A Nanobody on the Delta Subunit of Bacterial ATP Synthase: Reading an Interface One Swap at a Time

The target was the delta subunit of a bacterial ATP synthase, part of the stalk that holds the enzyme's two halves together. The binder was a nanobody of 112 residues.

Target sequence: MKYVLLASRYVKAFSNCFDSDSDKISQLSILADVISKVYLEKGVVDMINDPTVTSSKKFSVLSLYVPSGNKMLTNFLSLLIQKDRFFLLDDMATIVESMIYDLKKEVPATVYSSVSLQPKDKQTILAYLKSYFKKDVDLKMIVDESILAGVKVEANNTVFDATLDNSLKNLKLAFQ
Starting binder sequence: EVQLVESGGGLVQAGGSLRLSCVASGIDISIYNMAWYRQPPGNERDWVATIGIVKTDYADSVKGRFTVSRDNAKNTLYLQMNSLEPEDTATYYCWDDKRDIWGQGTLVTVSS

The predicted pose of the binder on its target:
């Protein structure tokens, strides 16, 4: 990983500016929103990385994405520009998401299937994952037509690949 | 109580655009996965897109044409639909997968 450790230090330092878990979650979610919106705009990313553009101009553009009155996030982004470390935002996205889920005491999980799953199948997967991780689970369903049959579940850096008609049973048996 | 209210549907010609809104109450959409589904007439609901805390994922049939976004201050989810085709005709729903809560839907009709 290129810059995961450095990006993690910056995100942790930002998070530590706030006292309560609720405040940390709130401020990290605002940072995540800024990162998400900046990456929707190719011209913004290119401008931020352009060394001929002044720090003042870079900041004035980025401040459009920050809710007014958020001095801590404003100062954080300004520091990244000043240190020429805007490139860390790419690595920060997954770190911010991971820290939010840790603070929520939830496990994010993604289910890939070739077709939209029925509610009973979703509830079976959810129940299994809650039991396996012993935590609440935030489940995301994605249809990936390249999957021939069955499901793939990704959670907490673990991949459960069950691609046959008995995929839910195989997943359950593998992790009991 | 969590409530989701969709709006912005209507009749549009093929090639046109619409923006749908989903106003949420009782849940902070900035820290949960939210999704758009659609139900074509006489068919089951199909997944359209999911927005997570950072990453957005799209069904292959809508990639490049549809964009999901949210306004966290208004607790509102958006679906921008461009280059609409008659096959996009459906009732569109926003959904909180974790709580299995649906809105009432908004009808989009795309005419030739």

Every structure and every verdict on binding here came from computation, not from an experiment, so whether any of these designs really binds is unknown. Residues are numbered sequentially along each chain, not by an antibody scheme.

The site combined helices and a strand. Target residues Ile25 to Lys37, Ala93 to Lys104 and Pro119 to Leu126 contributed helical surface, and Val137 to Val143 formed an edge of strand. Greasy patches sat among charges, notably the target's Lys104, Lys122 and Lys140, with Glu97, Glu106 and Asp138 nearby.

In the starting model, binder CDR1 lay near Ile25, Lys104 and Lys140. In CDR2, Ile53 sat against Glu97, Ile100 and Tyr101, while Asp57 paired with Lys140. In CDR3, Asp97 paired with Lys122, and Lys98 with Glu106 and Asp136. From the framework, Trp47 covered Ile142 and Val143.

Each variant was compared with the parent sequence, meaning the best design so far, and replaced it only if predicted to bind better.

1. The first variant carried two swaps, Y32D in CDR1 and D57L in CDR2. Tyr32 had packed against the target's Lys104; Asp57 had formed a salt bridge with Lys140 and rested on Ile142. Together, Y32D and D57L left the binder a much weaker one, by prediction. The modelled pose changed, with Asp32 now near the target's Asp102, a like charge, and Leu57 against Met1. Losing the acid that paired with Lys140 may have contributed, but the two swaps cannot be separated.

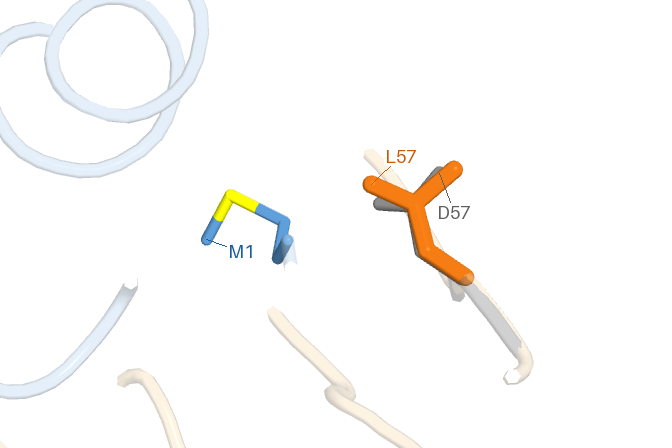
Close-up of D57L, with the old side chain in gray, the new one in orange and the target's Met1 in blue; the old binder is laid onto the new pose. Throughout, dashed lines are the polar contacts of just the one model drawn; the text goes by what most predictions agree on, which may be fewer bonds.

2. The next variant paired I31L with N33G, both in CDR1. Ile31 had packed on the target's Ile25, and its backbone had hydrogen-bonded to Lys104; Asn33 had packed on Lys140. With both swaps applied, binding to the target was presumably reduced. Leu31 kept its predecessor's contacts. Gly33 made a backbone hydrogen bond to Asp138 but had no side chain to lay against Lys140, which is a plausible cost.

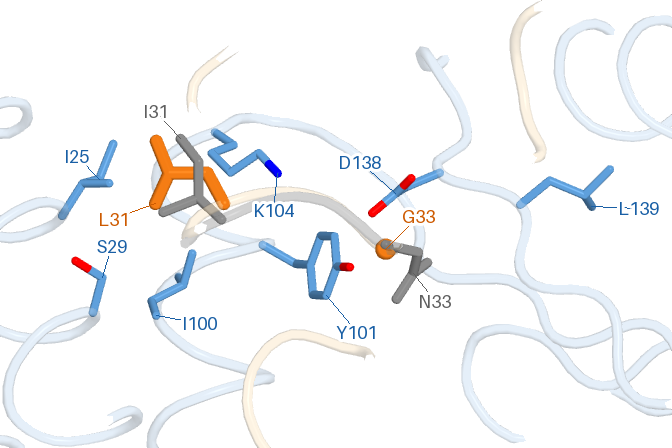
Close-up of I31L and N33G, with the target's Ile25, Ser29, Ile100, Tyr101, Lys104, Asp138 and Leu139.

3. Here a single swap, I53K, tested the middle of CDR2. Ile53 had nestled against the target's Glu97, Ile100 and Tyr101. I53K was predicted to weaken binding to the target severely. The model no longer settled on a trustworthy placement, so no new contacts could be read. Lysine's charge probably sat poorly against Ile100, even with Glu97 close by.

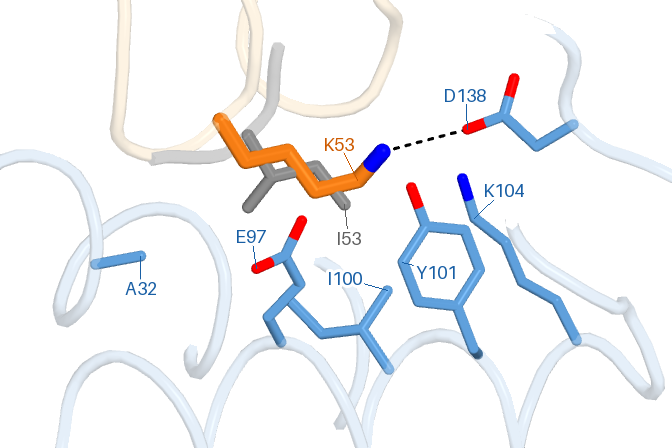
Close-up of I53K, with the target's Ala32, Glu97, Ile100, Tyr101, Lys104 and Asp138.

4. This variant combined I53L with D57L, both in CDR2. The old Ile53 had touched Glu97, Ile100 and Tyr101, and Asp57 had held Lys140 by charge while packing on Ile142. Predicted affinity after the two swaps stood far below that of the parent sequence. Again the binder's placement was too uncertain to interpret. Leucine is as greasy as isoleucine but differently branched, so fit at 53 may have suffered; the lost charge at 57 is an equally good suspect.

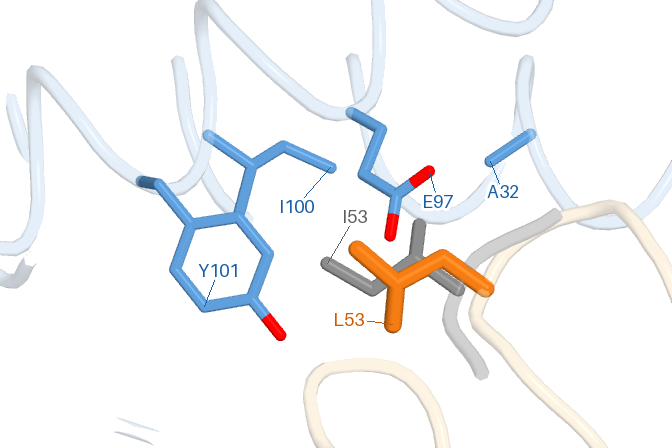
Close-up of I53L, with the target's Ala32, Glu97, Ile100 and Tyr101.

5. T50L stood alone in this variant. Thr50, at the start of CDR2, had packed on the target's Lys140. The swap left the binder far weaker, according to the prediction. No dependable pose emerged, and so no replacement contacts. Leucine is bulkier than threonine and cannot hydrogen-bond through its side chain, which probably suited this partly polar spot badly.

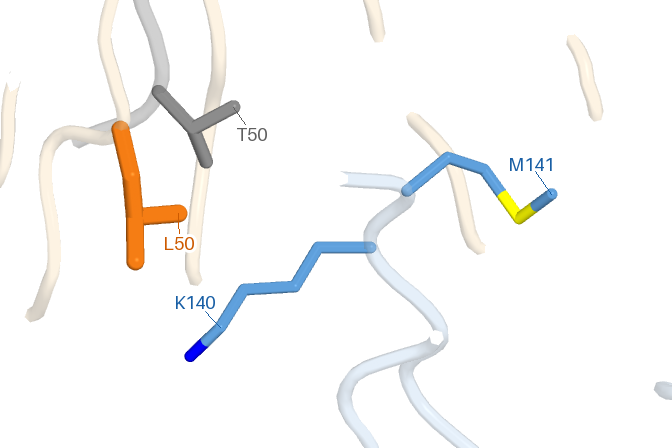
Close-up of T50L, with the target's Lys140 and Met141.

6. Next came D97E, a swap of one acid for another in CDR3. Asp97 had formed a salt bridge with the target's Lys122, and its side chain had hydrogen-bonded to the backbone of Met141. With D97E applied, binding to the target was presumably enhanced, and Glu97 was carried forward. The bond to Met141's backbone survived, a backbone hydrogen bond to Lys122 stood where the salt bridge had been, and the binder's Trp95 now packed on Met141. Glutamate keeps the negative charge on a longer arm, which may have let this loop settle more comfortably.

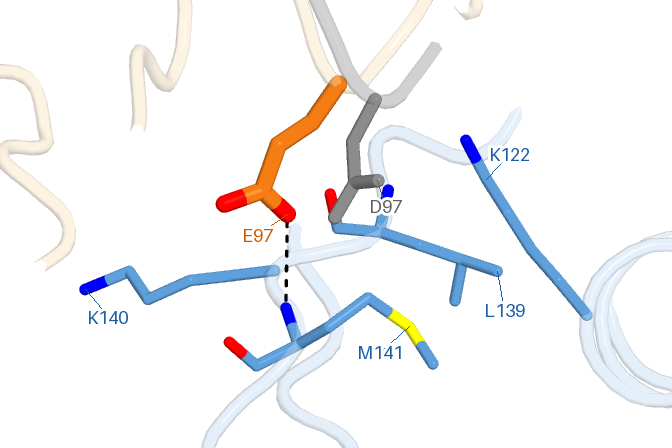
Close-up of D97E, with the target's Lys122, Leu139, Lys140 and Met141.

7. On the new parent sequence, Y32R was joined by D57G. Tyr32 had packed on Lys104, and Asp57 had bridged to Lys140 and leaned on Ile142. The pair was predicted to weaken binding to the target by a wide margin. Arg32 made only light contact with Tyr101, Lys104 and Asp138, and Gly57 held nothing steadily. Asn33 gained packing and two hydrogen bonds at Asp138, while Trp95 and Glu97 lost theirs at Met141 and Lys122. An arginine beside Lys104 is likely to be repelled, though the missing Asp57 may matter as much.

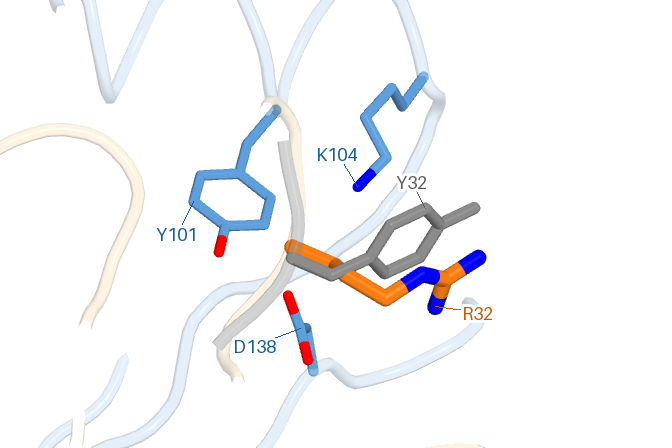
Close-up of Y32R, with the target's Tyr101, Lys104 and Asp138.

8. This variant held S30T in CDR1 and V54L in CDR2. Ser30 had hydrogen-bonded to the target's Ser29; Val54 had packed on Ala32 and Ala93. Predicted affinity after these swaps stood far below that of the parent sequence. The pose shifted: Thr30 lost its steady contact, Leu54 moved against Glu97, and Trp47 let go of Ile142 and Val143. New touches appeared, including Tyr37 on Pro119. Leucine may simply have been too large beside two small alanines.

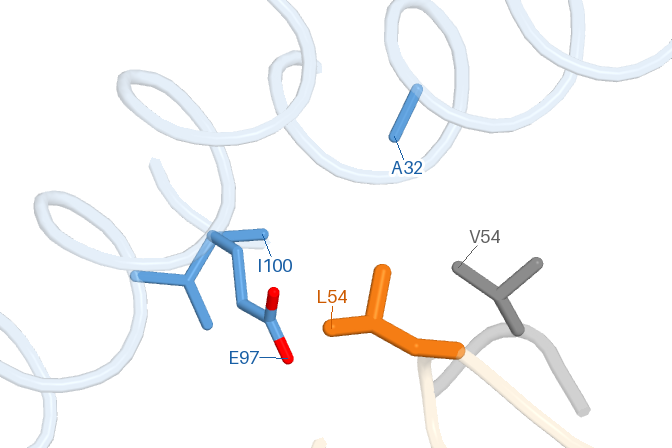
Close-up of V54L, with the target's Ala32, Glu97 and Ile100; the old binder is laid onto the new pose.

9. Two swaps of charged residues came together here, D57R in CDR2 and K98P in CDR3. Asp57 had paired with Lys140 and packed on Ile142. Lys98 had paired with Glu106 and Asp136, and its side chain had hydrogen-bonded to Val137's backbone. The two swaps left the binder much weaker in the prediction, with no placement firm enough to describe. Both removed charges that had faced their opposites, a reasonable explanation for the drop, with no way to divide the blame.

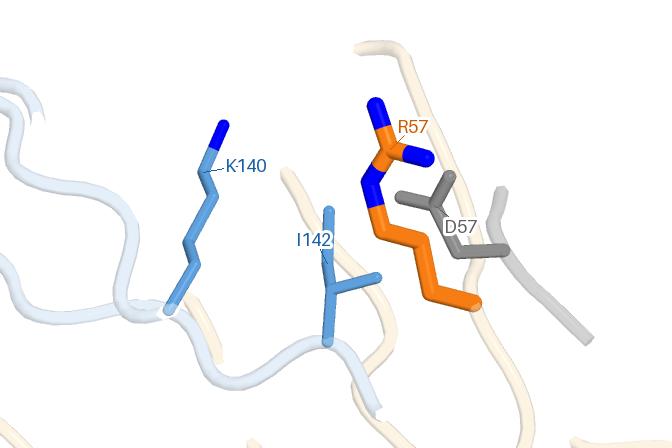
Close-up of D57R, with the target's Lys140 and Ile142.

10. N33H in CDR1 was then combined with D57R. Asn33 had packed on Lys140, where Asp57 also made its salt bridge, along with contact to Ile142. With N33H and D57R applied, binding to the target was presumably reduced, though less drastically than in the previous variant. The contacts looked busy: His33 hydrogen-bonded to Asp138, Arg57 hydrogen-bonded to Tyr112 and kept Ile142, and Glu97 bridged to Lys122. Trp95 lost Met141. Putting a positive charge where an acid had faced Lys140 may have outweighed the gains.

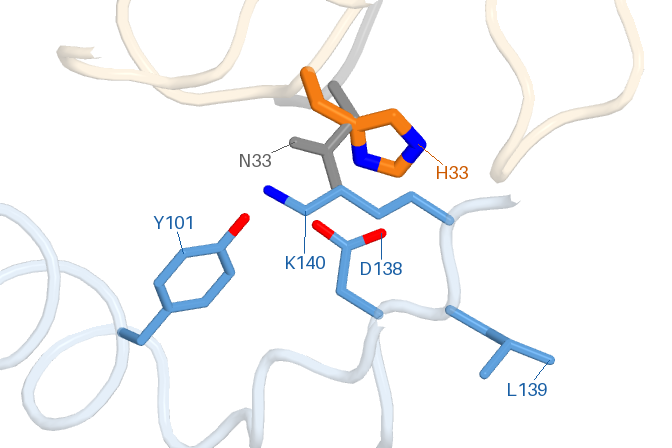
Close-up of N33H, with the target's Tyr101, Asp138, Leu139 and Lys140.

11. Both swaps in this variant, I53P and D57F, fell in CDR2. Ile53 had filled the spot by Glu97, Ile100 and Tyr101; Asp57 had served Lys140 and Ile142. Together they were predicted to weaken binding to the target greatly. The pose could not be trusted, leaving no contacts to compare. Proline is smaller and more rigid than isoleucine, and phenylalanine has no charge to offer Lys140; either could be responsible.

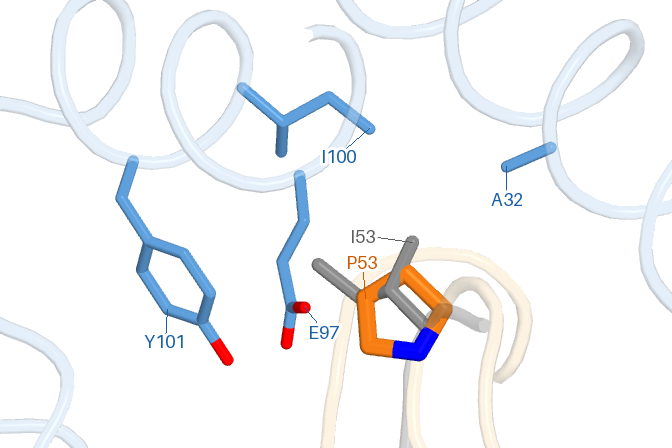
Close-up of I53P, with the target's Ala32, Glu97, Ile100 and Tyr101.

12. S30R in CDR1 came with E97P in CDR3. Ser30 had hydrogen-bonded to Ser29, and Glu97 had made its backbone bond to Lys122 and side-chain bond to Met141's backbone. Predicted affinity stood below that of the parent sequence. Arg30 only grazed Ser26 and Ser29, and Pro97 only grazed Leu139. Trp47 and Thr50 picked up side-chain hydrogen bonds to Met141's backbone, and Val54 a backbone one to Ser36. Proline cannot supply the negative charge that suits Lys122, which may be why those gains fell short.

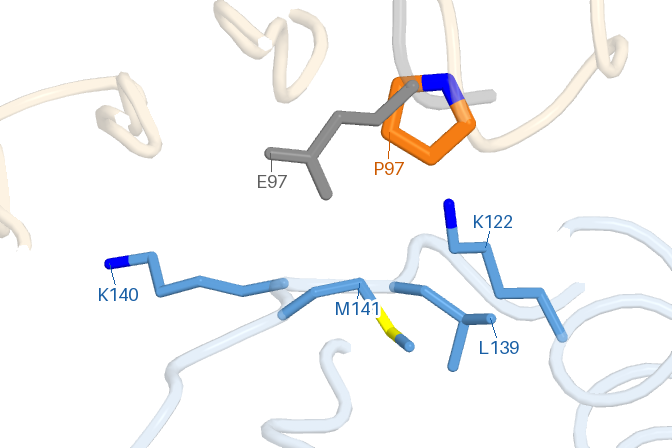
Close-up of E97P, with the target's Lys122, Leu139, Lys140 and Met141.

13. N33D and V54D placed two new acids in the binder. Asn33 had packed on Lys140, and Val54 on Ala32 and Ala93. The swaps left the binder a far weaker one, as modelled, and its position on the target became unreliable. An acid at 54 would put charge against alanines, an unfavorable match; Asp33 may have added repulsion from Asp138.

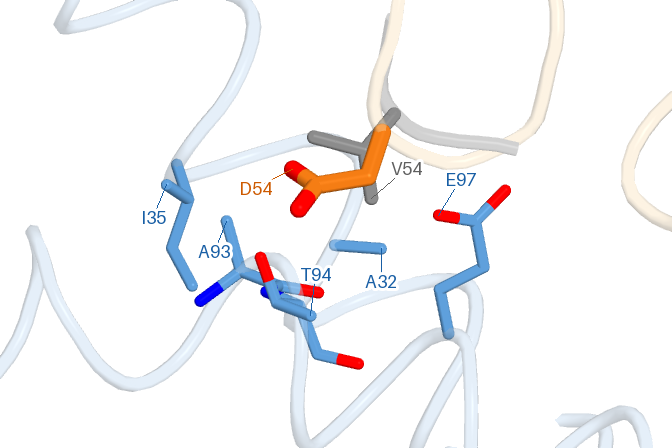
Close-up of V54D, with the target's Ala32, Ile35, Ala93, Thr94 and Glu97; the variant is laid onto the earlier design's pose.

14. Y32V in CDR1 was tried with D100T in CDR3. Tyr32 had packed on Lys104, while Asp100 had made only slight contact with Lys122. With Y32V and D100T applied, binding to the target was presumably enhanced, and both swaps were carried forward. Val32 brushed Tyr101, Lys104 and Asp138; Thr100 packed on Gln123. Asn33 gained packing and two hydrogen bonds at Asp138, while Trp95 and Glu97 gave up earlier contacts at Met141 and Lys122. Variant 7 had shown the same rearrangement with a poor outcome, so it cannot explain the gain by itself, and the swaps were not tested apart.

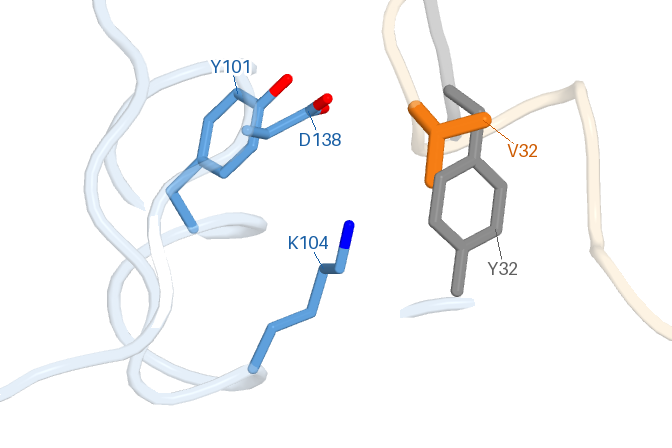
Close-up of Y32V, with the target's Tyr101, Lys104 and Asp138.

15. On this updated parent sequence, D57S was paired with R99N. Asp57 now packed on Ile142 without its former salt bridge, and Arg99 lightly touched Gln123. The pair was predicted to weaken binding to the target heavily. Ser57 scarcely met Ile142, Asn99 met nothing steadily, and Asn33 lost its contacts with Asp138. Lys98 did regain a bridge to Glu106. Losing a negative charge near Lys140 may have hurt, but Arg99 changed too.

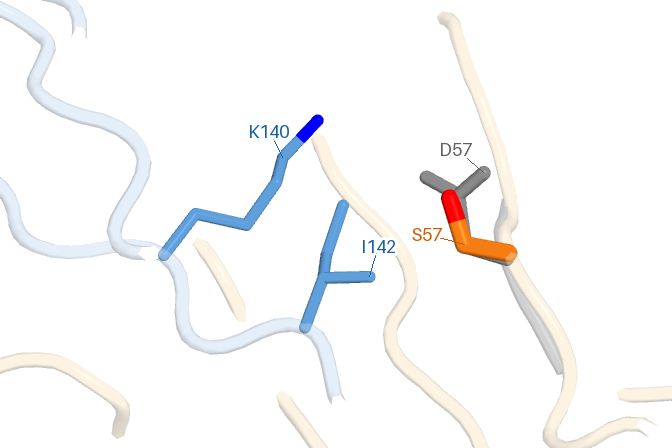
Close-up of D57S, with the target's Lys140 and Ile142.

16. E97H was a lone swap in CDR3. In the parent sequence Glu97 had packed on Lys122, Leu139 and Met141 and formed a salt bridge with Lys122. Predicted affinity after E97H stood far below that of the parent sequence. The model gave no firm pose to inspect. Histidine cannot supply a negative charge for Lys122, the likeliest reason.

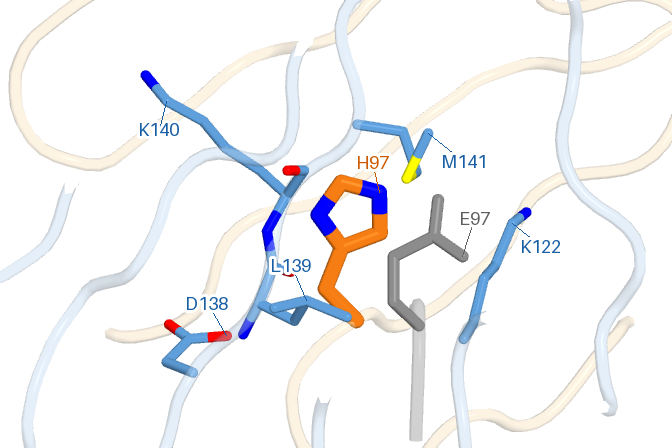
Close-up of E97H, with the target's Lys122, Asp138, Leu139, Lys140 and Met141; the variant is laid onto the earlier design's pose.

17. I53V, also alone, trimmed a single carbon from CDR2. Ile53 had still been packing on Glu97, Ile100 and Tyr101. The swap left the binder much weaker, the prediction said, and its pose was no longer dependable. Valine is equally greasy but shorter, so it probably filled the space less well.

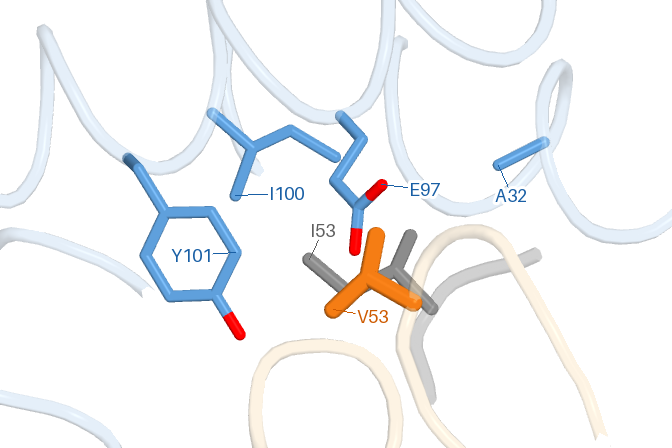
Close-up of I53V, with the target's Ala32, Glu97, Ile100 and Tyr101; the variant is laid onto the earlier design's pose.

18. N33F put an aromatic ring into CDR1. Asn33 had packed on Asp138 and Lys140, with one hydrogen bond from its backbone to Asp138 and one from its side chain to Asp138's backbone. With N33F applied, binding to the target was presumably reduced by a large amount. Phe33 touched more residues, namely Pro108, Asp138, Leu139 and Lys140, and kept the backbone bond. Its side chain could not replace the other hydrogen bond, a likely part of the cost.

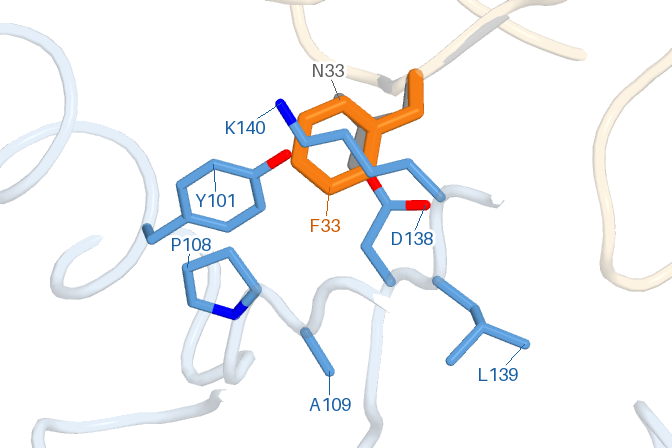
Close-up of N33F, with the target's Tyr101, Pro108, Ala109, Asp138, Leu139 and Lys140.

The best design overall was therefore variant 14, which differed from the start by Y32V, D97E and D100T. It was predicted to bind far more strongly than the starting sequence, through a confidently modelled interface.

Final binder sequence: EVQLVESGGGLVQAGGSLRLSCVASGIDISIVNMAWYRQPPGNERDWVATIGIVKTDYADSVKGRFTVSRDNAKNTLYLQMNSLEPEDTATYYCWDEKRTIWGQGTLVTVSS

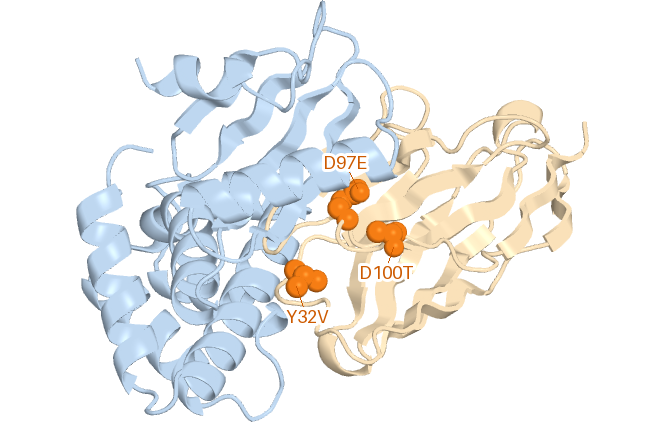
The whole final complex, with the target in pale blue, the binder in pale orange and the side chains that differ from the start as orange spheres.

So what does this target want from a binder? The predictions favor isoleucine at binder position 53, against the target's Glu97, Ile100 and Tyr101. Lysine and valine each failed there alone, and leucine and proline failed in company. They also favor glutamate at 97, facing Lys122: aspartate was weaker, histidine much weaker, and proline did poorly alongside another swap.

At 50, threonine looks right for the ground around Lys140 and Met141, and leucine is best avoided. At 33, asparagine is favored for its small polar side chain beside Asp138. Phenylalanine failed there by itself, while glycine, histidine and aspartate were tried only with other swaps.

Some lessons are softer. Every variant that replaced Asp57 did worse, which hints that an acid belongs near Lys140 and Ile142, but none tested it alone. Val54 likewise seems to suit the small alanines at 32 and 93, better than a larger or charged residue. Valine at 32 and threonine at 100 came as a pair and should be kept as one until tested apart.

Above all, the predictions favor matching charge and size at each spot over collecting contacts: several variants gained new ones and were still expected to bind less well.